# Engineering a nanobody against a tyrosine-protein phosphatase

The target is a tyrosine-protein phosphatase from Enterobacterales.

Target sequence: MINCRRVKCGNVSFFRTSLSYSSGKAFPTTLDVLVDFRGRTAAEALFPFAKNIVHMPMDTVGESYRRSLNPTIGELVEFYIEIVDKHRVEFSKLFGIVASTPVVGFGCYFGKDRTGIASYLLARKFNATIDNIILDYTRSEYELRKNIDLFSAHWLKRNISKENYMRRLICPTQAIQSLDHYLAQRYGGIDYYLDKQLIV

Starting nanobody, numbered sequentially along the chain: QVQLQESGGGLVQAGGSLRLSCAVSGISFVGPYMYWYRQAPGKQRELVAIIKIDGGTAYADSAKGRFTISRDNTKNTVYLQMDNLKPEDTAVYYCNAIEKYREYWGQGTQVTVSS

All structures and effects described here are computed predictions, unconfirmed by experiment.

## The CDR3 loop

The first mutant changes the binder's I to T at position 98 and R to N at position 102. I98 rests against target I97, and R102 against target N52. The mutant is predicted to bind far worse than the starting design, which remains the running best. No reliable binding mode emerges. Polar threonine may suit target I97 poorly, but either substitution could be responsible.

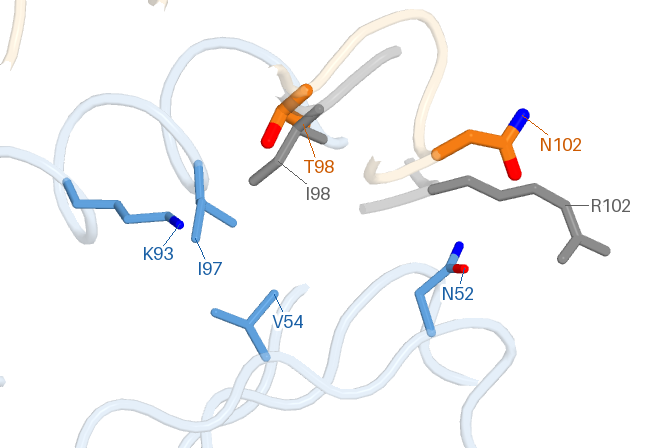
I to T at position 98 and R to N at position 102, with old side chains gray, new ones orange, and target residues, including N52 and I97, blue. Only one of the repeated predictions is pictured each time, with dashes for its possible hydrogen bonds; some don't hold up in repeat predictions, and the text doesn't count them.

The second mutant alters the same contacts, with I to P at position 98 and R to Q at position 102. Predicted affinity decreases sharply, and the binder's placement is uncertain. Proline restricts the backbone and lacks an amide hydrogen, so it may distort CDR3.

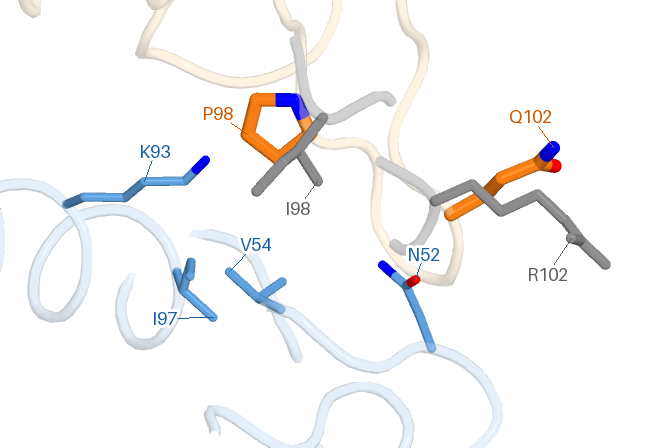
I to P at position 98 and R to Q at position 102, near target I97 and N52.

Next come I to L at position 98 and Y to K at position 101. I98 touches target I97, while Y101 lies against target D32, T101 and P102 and makes a backbone hydrogen bond to target N52. This mutant is predicted to bind better and becomes the running best. L98 still touches I97. K101 loses the contact with T101, keeps the others and adds a salt bridge to D32. That charge pair is a plausible source of the gain, although leucine may contribute.

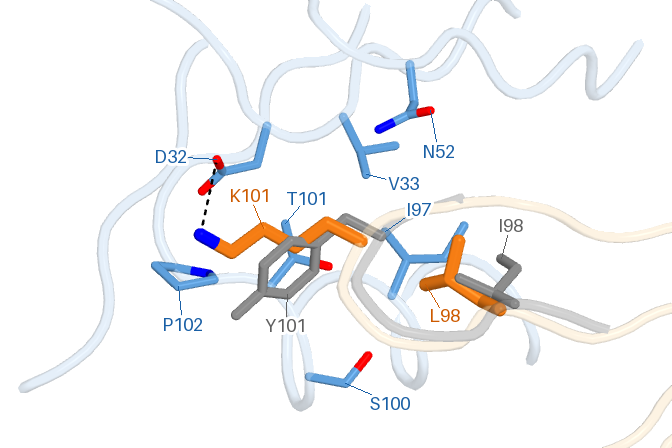
Y to K at position 101 and I to L at position 98, with target D32, N52, I97 and P102.

## Contacts across the three loops

The fourth mutant combines Y to R at position 33 with R to K at position 102. Y33, in CDR1, covers G96 on a target helix, and R102 now only grazes target N52. The mutant is expected to be a much weaker binder than the running best. Its contacts cannot be assigned with confidence. Glycine leaves a flat patch on a helix, which probably suits an aromatic ring better than a flexible, charged chain.

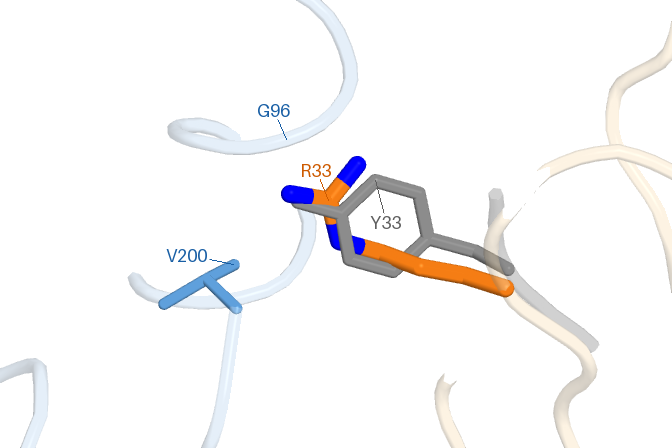
Y to R at position 33, near target G96 and V200.

The same contacts with target G96 and N52 are varied by Y to I at position 33 and R to S at position 102. This pair underperforms badly in silico and yields no dependable complex. Branched isoleucine may be unable to lie over G96 as a ring does.

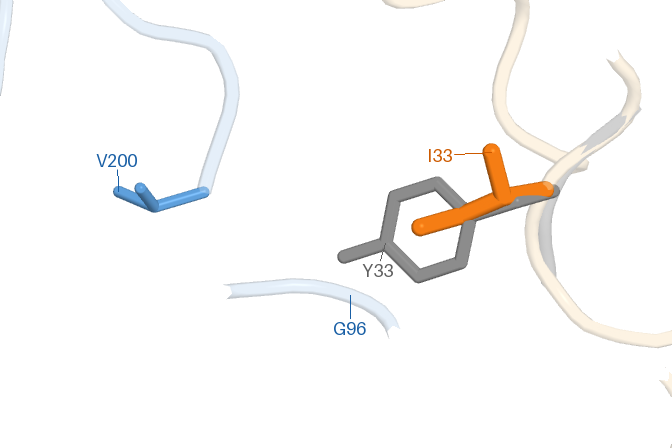
Y to I at position 33, overlaid on the earlier design's pose beside target G96 and V200.

The sixth mutant carries I to Y at position 50, G to L at position 56 and K to A at position 101. In CDR2, I50 nestles among target V89, S92, K93 and I199, and G56 brushes target I199. K101 holds the salt bridge to target D32. The mutant is predicted to bind far more weakly, with no well-defined orientation. Tyrosine may crowd the helix, and alanine cannot pair with D32, but the three effects cannot be separated.

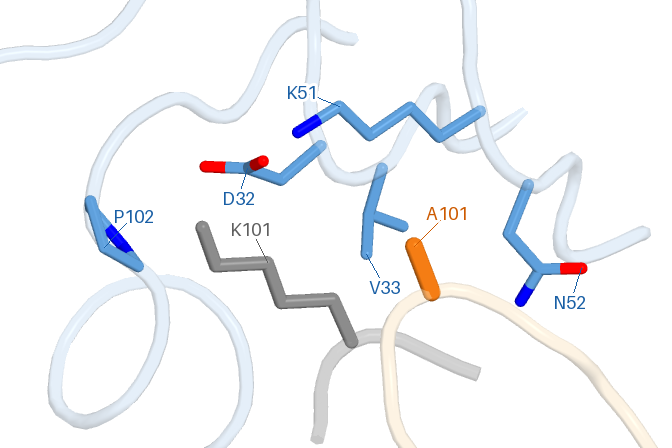
K to A at position 101, with target D32, N52 and P102.

Another mutant pairs Y to I at position 33, over target G96, with R to L at position 102, at the edge of target N52. Predicted affinity decreases greatly, and the binding geometry is unresolved. Isoleucine at 33 has now fared poorly alongside two different residues at 102, which points to the lost ring without proving it responsible.

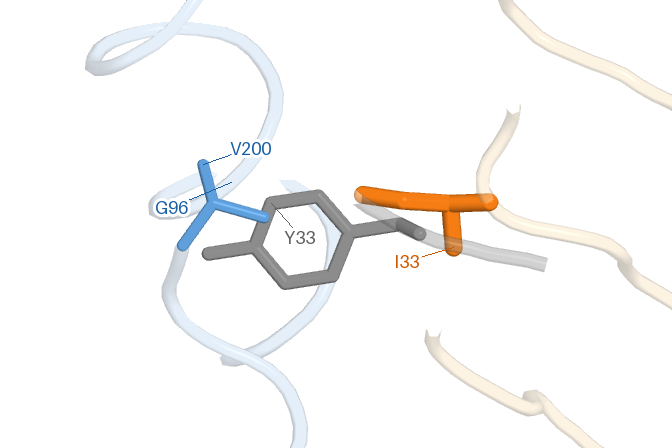
Y to I at position 33, facing target G96 and V200.

## The rim of the interface

The eighth mutant replaces two glycines: G to P at position 31 and G to S at position 56. G31 has no persistent target contact, and G56 only skims target I199. The mutant is predicted to bind more tightly, and both substitutions are carried forward. The contacts do not explain the gain: neither position adds any, and binder K101 now lies near the like-charged target K51. Replacing flexible glycines may instead steady the loops.

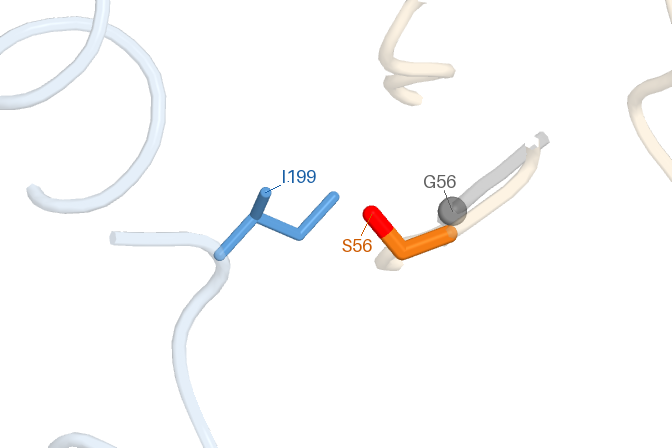
G to S at position 56, beside target I199.

Onto this background come F to S at position 29, E to Y at position 99 and R to K at position 102. Of the old residues, only R102 consistently meets the target, at N52. The mutant outperforms the running best in silico and replaces it. K102 keeps that contact, while S29 and Y99 make no lasting ones. Binder K101 is no longer close to target K51, which may relieve some repulsion. Because lysine at 102 is accepted here, arginine at 33 looks the likelier cause of the fourth mutant's decline.

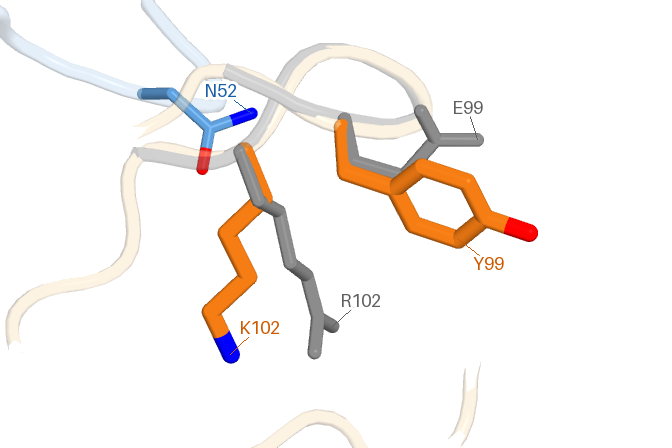
R to K at position 102 and E to Y at position 99, with target N52.

## Side chains facing target G96, I199 and D32

The tenth mutant has Y to F at position 33, S to G at position 56 and K to G at position 101. Y33 covers target G96, S56 lightly meets target I199, and K101 engages target D32, P102 and N52. It is predicted to bind worse. F33 and G56 preserve the contacts at their positions, but G101 retains only the backbone hydrogen bond to N52. Losing lysine's packing and salt bridge is the most visible cost, though perhaps not the only one.

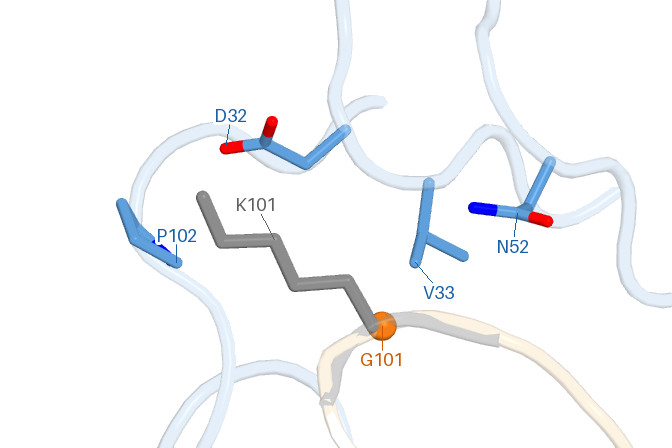
K to G at position 101, with target D32, N52 and P102.

The next mutant repeats Y to F at position 33 and S to G at position 56, this time with L to I at position 98, where leucine touches target I97. It too is expected to be a weaker binder. All three positions keep their partners, so the contacts offer no explanation. The tyrosine hydroxyl, the serine or the shape of leucine could each matter.

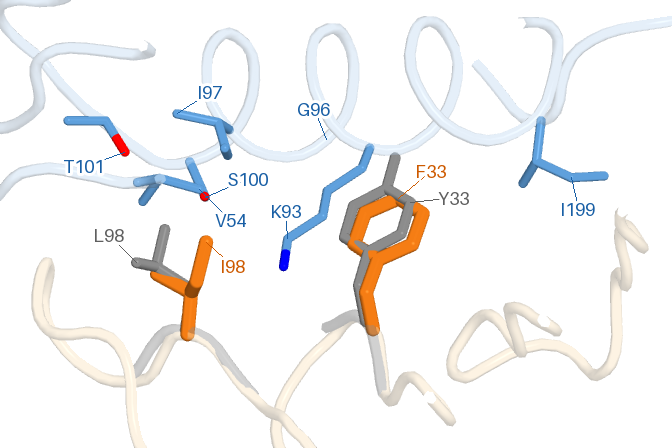
L to I at position 98 and Y to F at position 33, near target K93, G96 and I97.

The twelfth mutant makes S to T at position 28, S to A at position 56 and K to N at position 101. S28 has no stable partner on the target, S56 grazes target I199, and K101 pairs with target D32. Predicted affinity is essentially unchanged, and the running best stands. N101 still touches D32 and keeps the backbone bond to target N52, but loses the salt bridge and the contact with target P102. The salt bridge therefore seems dispensable, unless the other substitutions compensate.

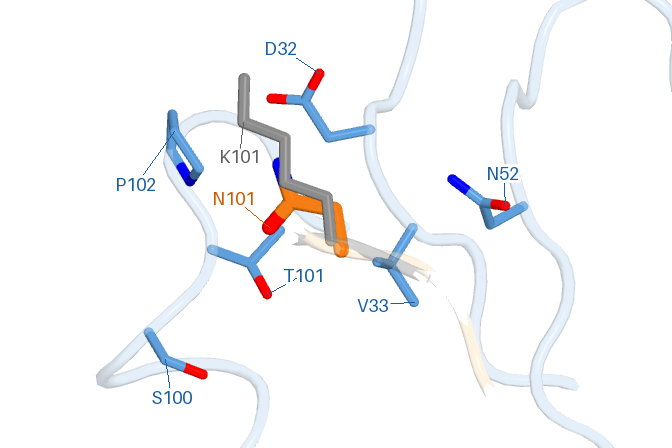
K to N at position 101, with target D32, N52 and P102.

## The surface around target K93

Binder Y35 lies against target K93, and binder N96 forms a hydrogen bond with the same lysine. The thirteenth mutant changes Y to R at position 35 and N to D at position 96. It is predicted to bind far worse, and no trustworthy arrangement is found. Aspartate could in principle pair with K93, but arginine removes an aromatic surface and brings a positive charge that may repel it.

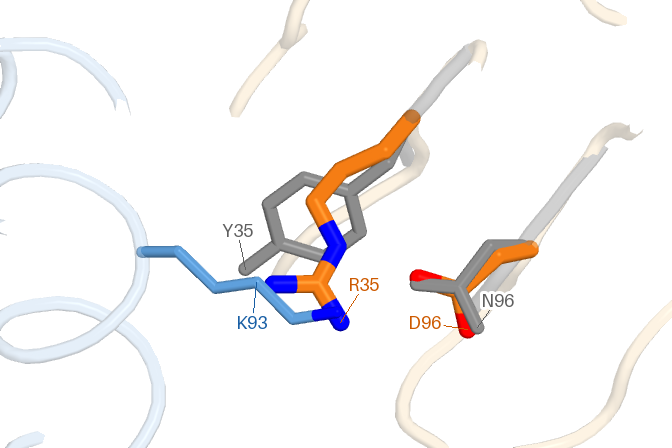
Y to R at position 35 and N to D at position 96, overlaid on the earlier design's pose around target K93.

Y to R at position 35 appears again, now with K to P at position 102 and E to D at position 103. K102 touches target N52, while E103 leans on target V54 and forms a salt bridge with target K93. Predicted affinity decreases steeply, leaving the new contacts unknown. Besides the possible repulsion from arginine, proline may bend CDR3, and the shorter aspartate may not reach K93.

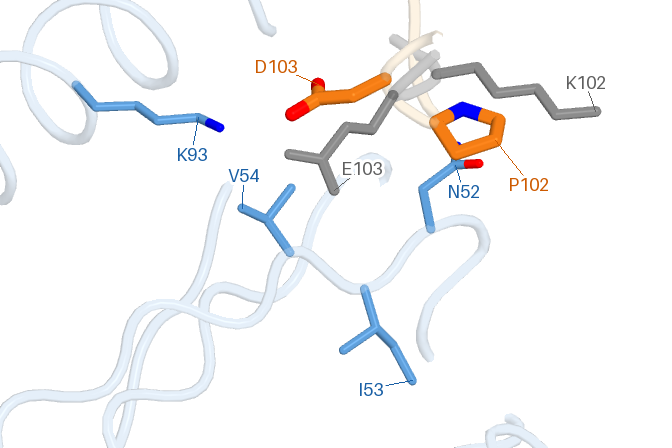
E to D at position 103 and K to P at position 102, overlaid on the earlier design's pose near target N52, V54 and K93.

The fifteenth mutant introduces I to W at position 50 and A to V at position 58. I50 fits against target V89, S92 and K93, and A58 against target I199. The mutant is expected to be a much weaker binder and cannot be placed reliably. Both substitutions add bulk where the surfaces already meet, so crowding is a reasonable inference.

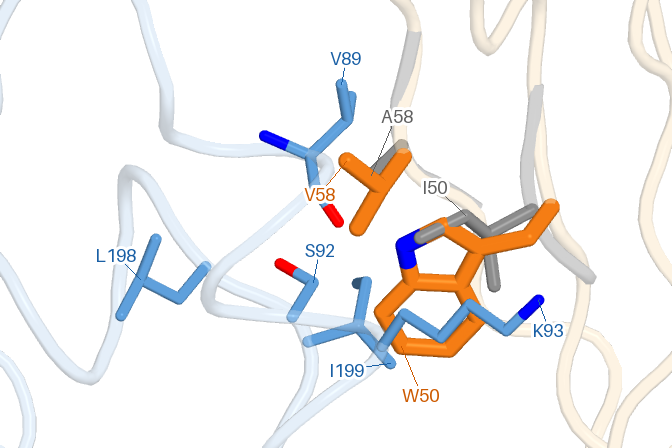
I to W at position 50 and A to V at position 58, overlaid on the earlier design's pose with target V89, S92, K93 and I199.

The following mutant combines Y to N at position 33, Y to H at position 35 and I to F at position 50. Together the old residues cover V89, S92, K93 and G96 along the target helix. It underperforms by a wide margin in silico, without a convincing binding mode. All three aromatic replacements for I50 have accompanied large losses, which suggests limited room, although removing two tyrosines could also account for this result.

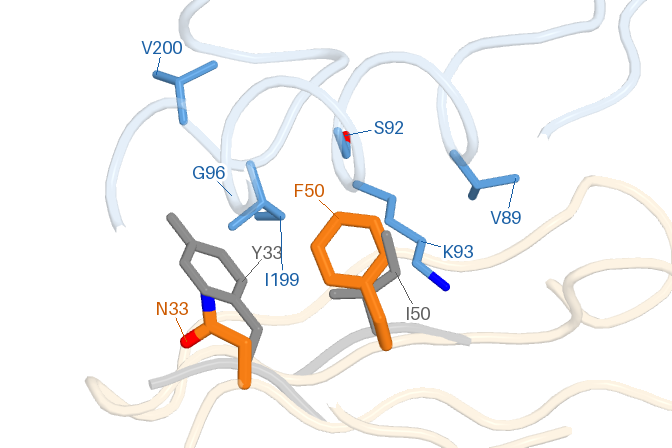
I to F at position 50 and Y to N at position 33, overlaid on the earlier design's pose along target V89, S92, K93 and G96.

The seventeenth mutant carries Y to E at position 33, T to I at position 57 and E to L at position 103. Y33 sits over target G96, T57 brushes target I199, and E103 meets target V54 and K93. It is predicted to bind much more weakly, and its position on the target is unclear. Leucine cannot form the salt bridge to K93, and glutamate is probably a poor substitute for the ring over G96.

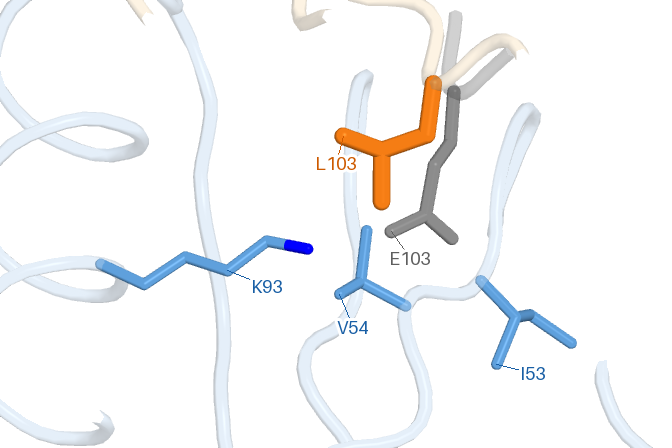
E to L at position 103, overlaid on the earlier design's pose beside target I53, V54 and K93.

The eighteenth mutant changes Y to V at position 35 and S to T at position 56. Y35 flanks target K93, and S56 just reaches target I199. The mutant is predicted to bind far worse. V35 scarcely meets K93, although T56 now sits against I199, binder P32 gains target S100, and binder Y33 gains target K93 and I97. These added contacts apparently cannot make up for losing the ring beside K93, though the two substitutions are not tested separately.

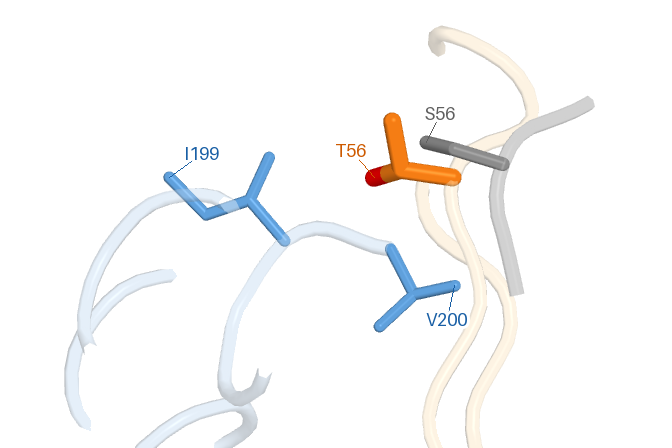
S to T at position 56, near target I199 and V200.

## The interface as a whole

The best design overall is the ninth mutant, which is predicted to bind far better than the starting nanobody and has a confidently modelled interface. It carries L98 and K101 from the third mutant, P31 and S56 from the eighth, and its own S29, Y99 and K102.

Final sequence: QVQLQESGGGLVQAGGSLRLSCAVSGISSVPPYMYWYRQAPGKQRELVAIIKIDGSTAYADSAKGRFTISRDNTKNTVYLQMDNLKPEDTAVYYCNALYKKKEYWGQGTQVTVSS

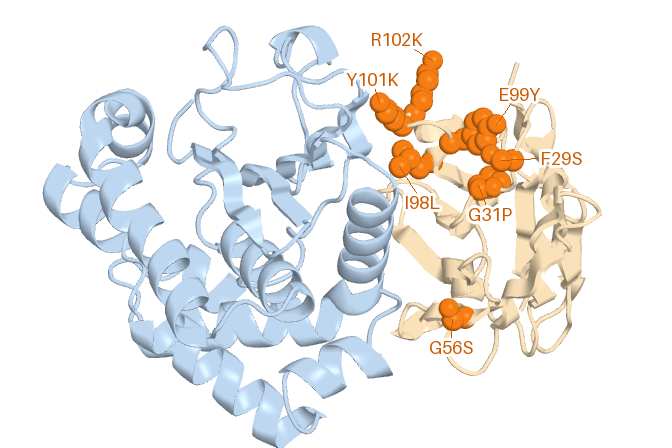
The final complex, with the target pale blue, the binder pale orange and side chains that differ from the start as orange spheres.

Every mutant contains several substitutions, so preferences at single positions remain inferences. Above all, the predictions favor a binder that surrounds target K93, with an aromatic ring at 35, hydrogen bonds from Y37 and N96, and a salt bridge from E103. Along the same target helix, they favor tyrosine at 33 over G96, leucine at 98 against I97, and a compact aliphatic residue such as isoleucine at 50. Binder L47, K52 and D61 also contact the target but, like Y37, are never varied.

Toward the edges, the predictions allow more choice. Position 101 accepts lysine or asparagine against target D32, and position 102 accepts lysine or arginine. Serine or alanine suits position 56, and the best design has proline at 31 and alanine at 58. The predictions disfavor bulky aromatics at 50, nonaromatic residues at 33, small or positively charged residues at 35, threonine or proline at 98, glycine or alanine at 101, and replacement of the glutamate at 103.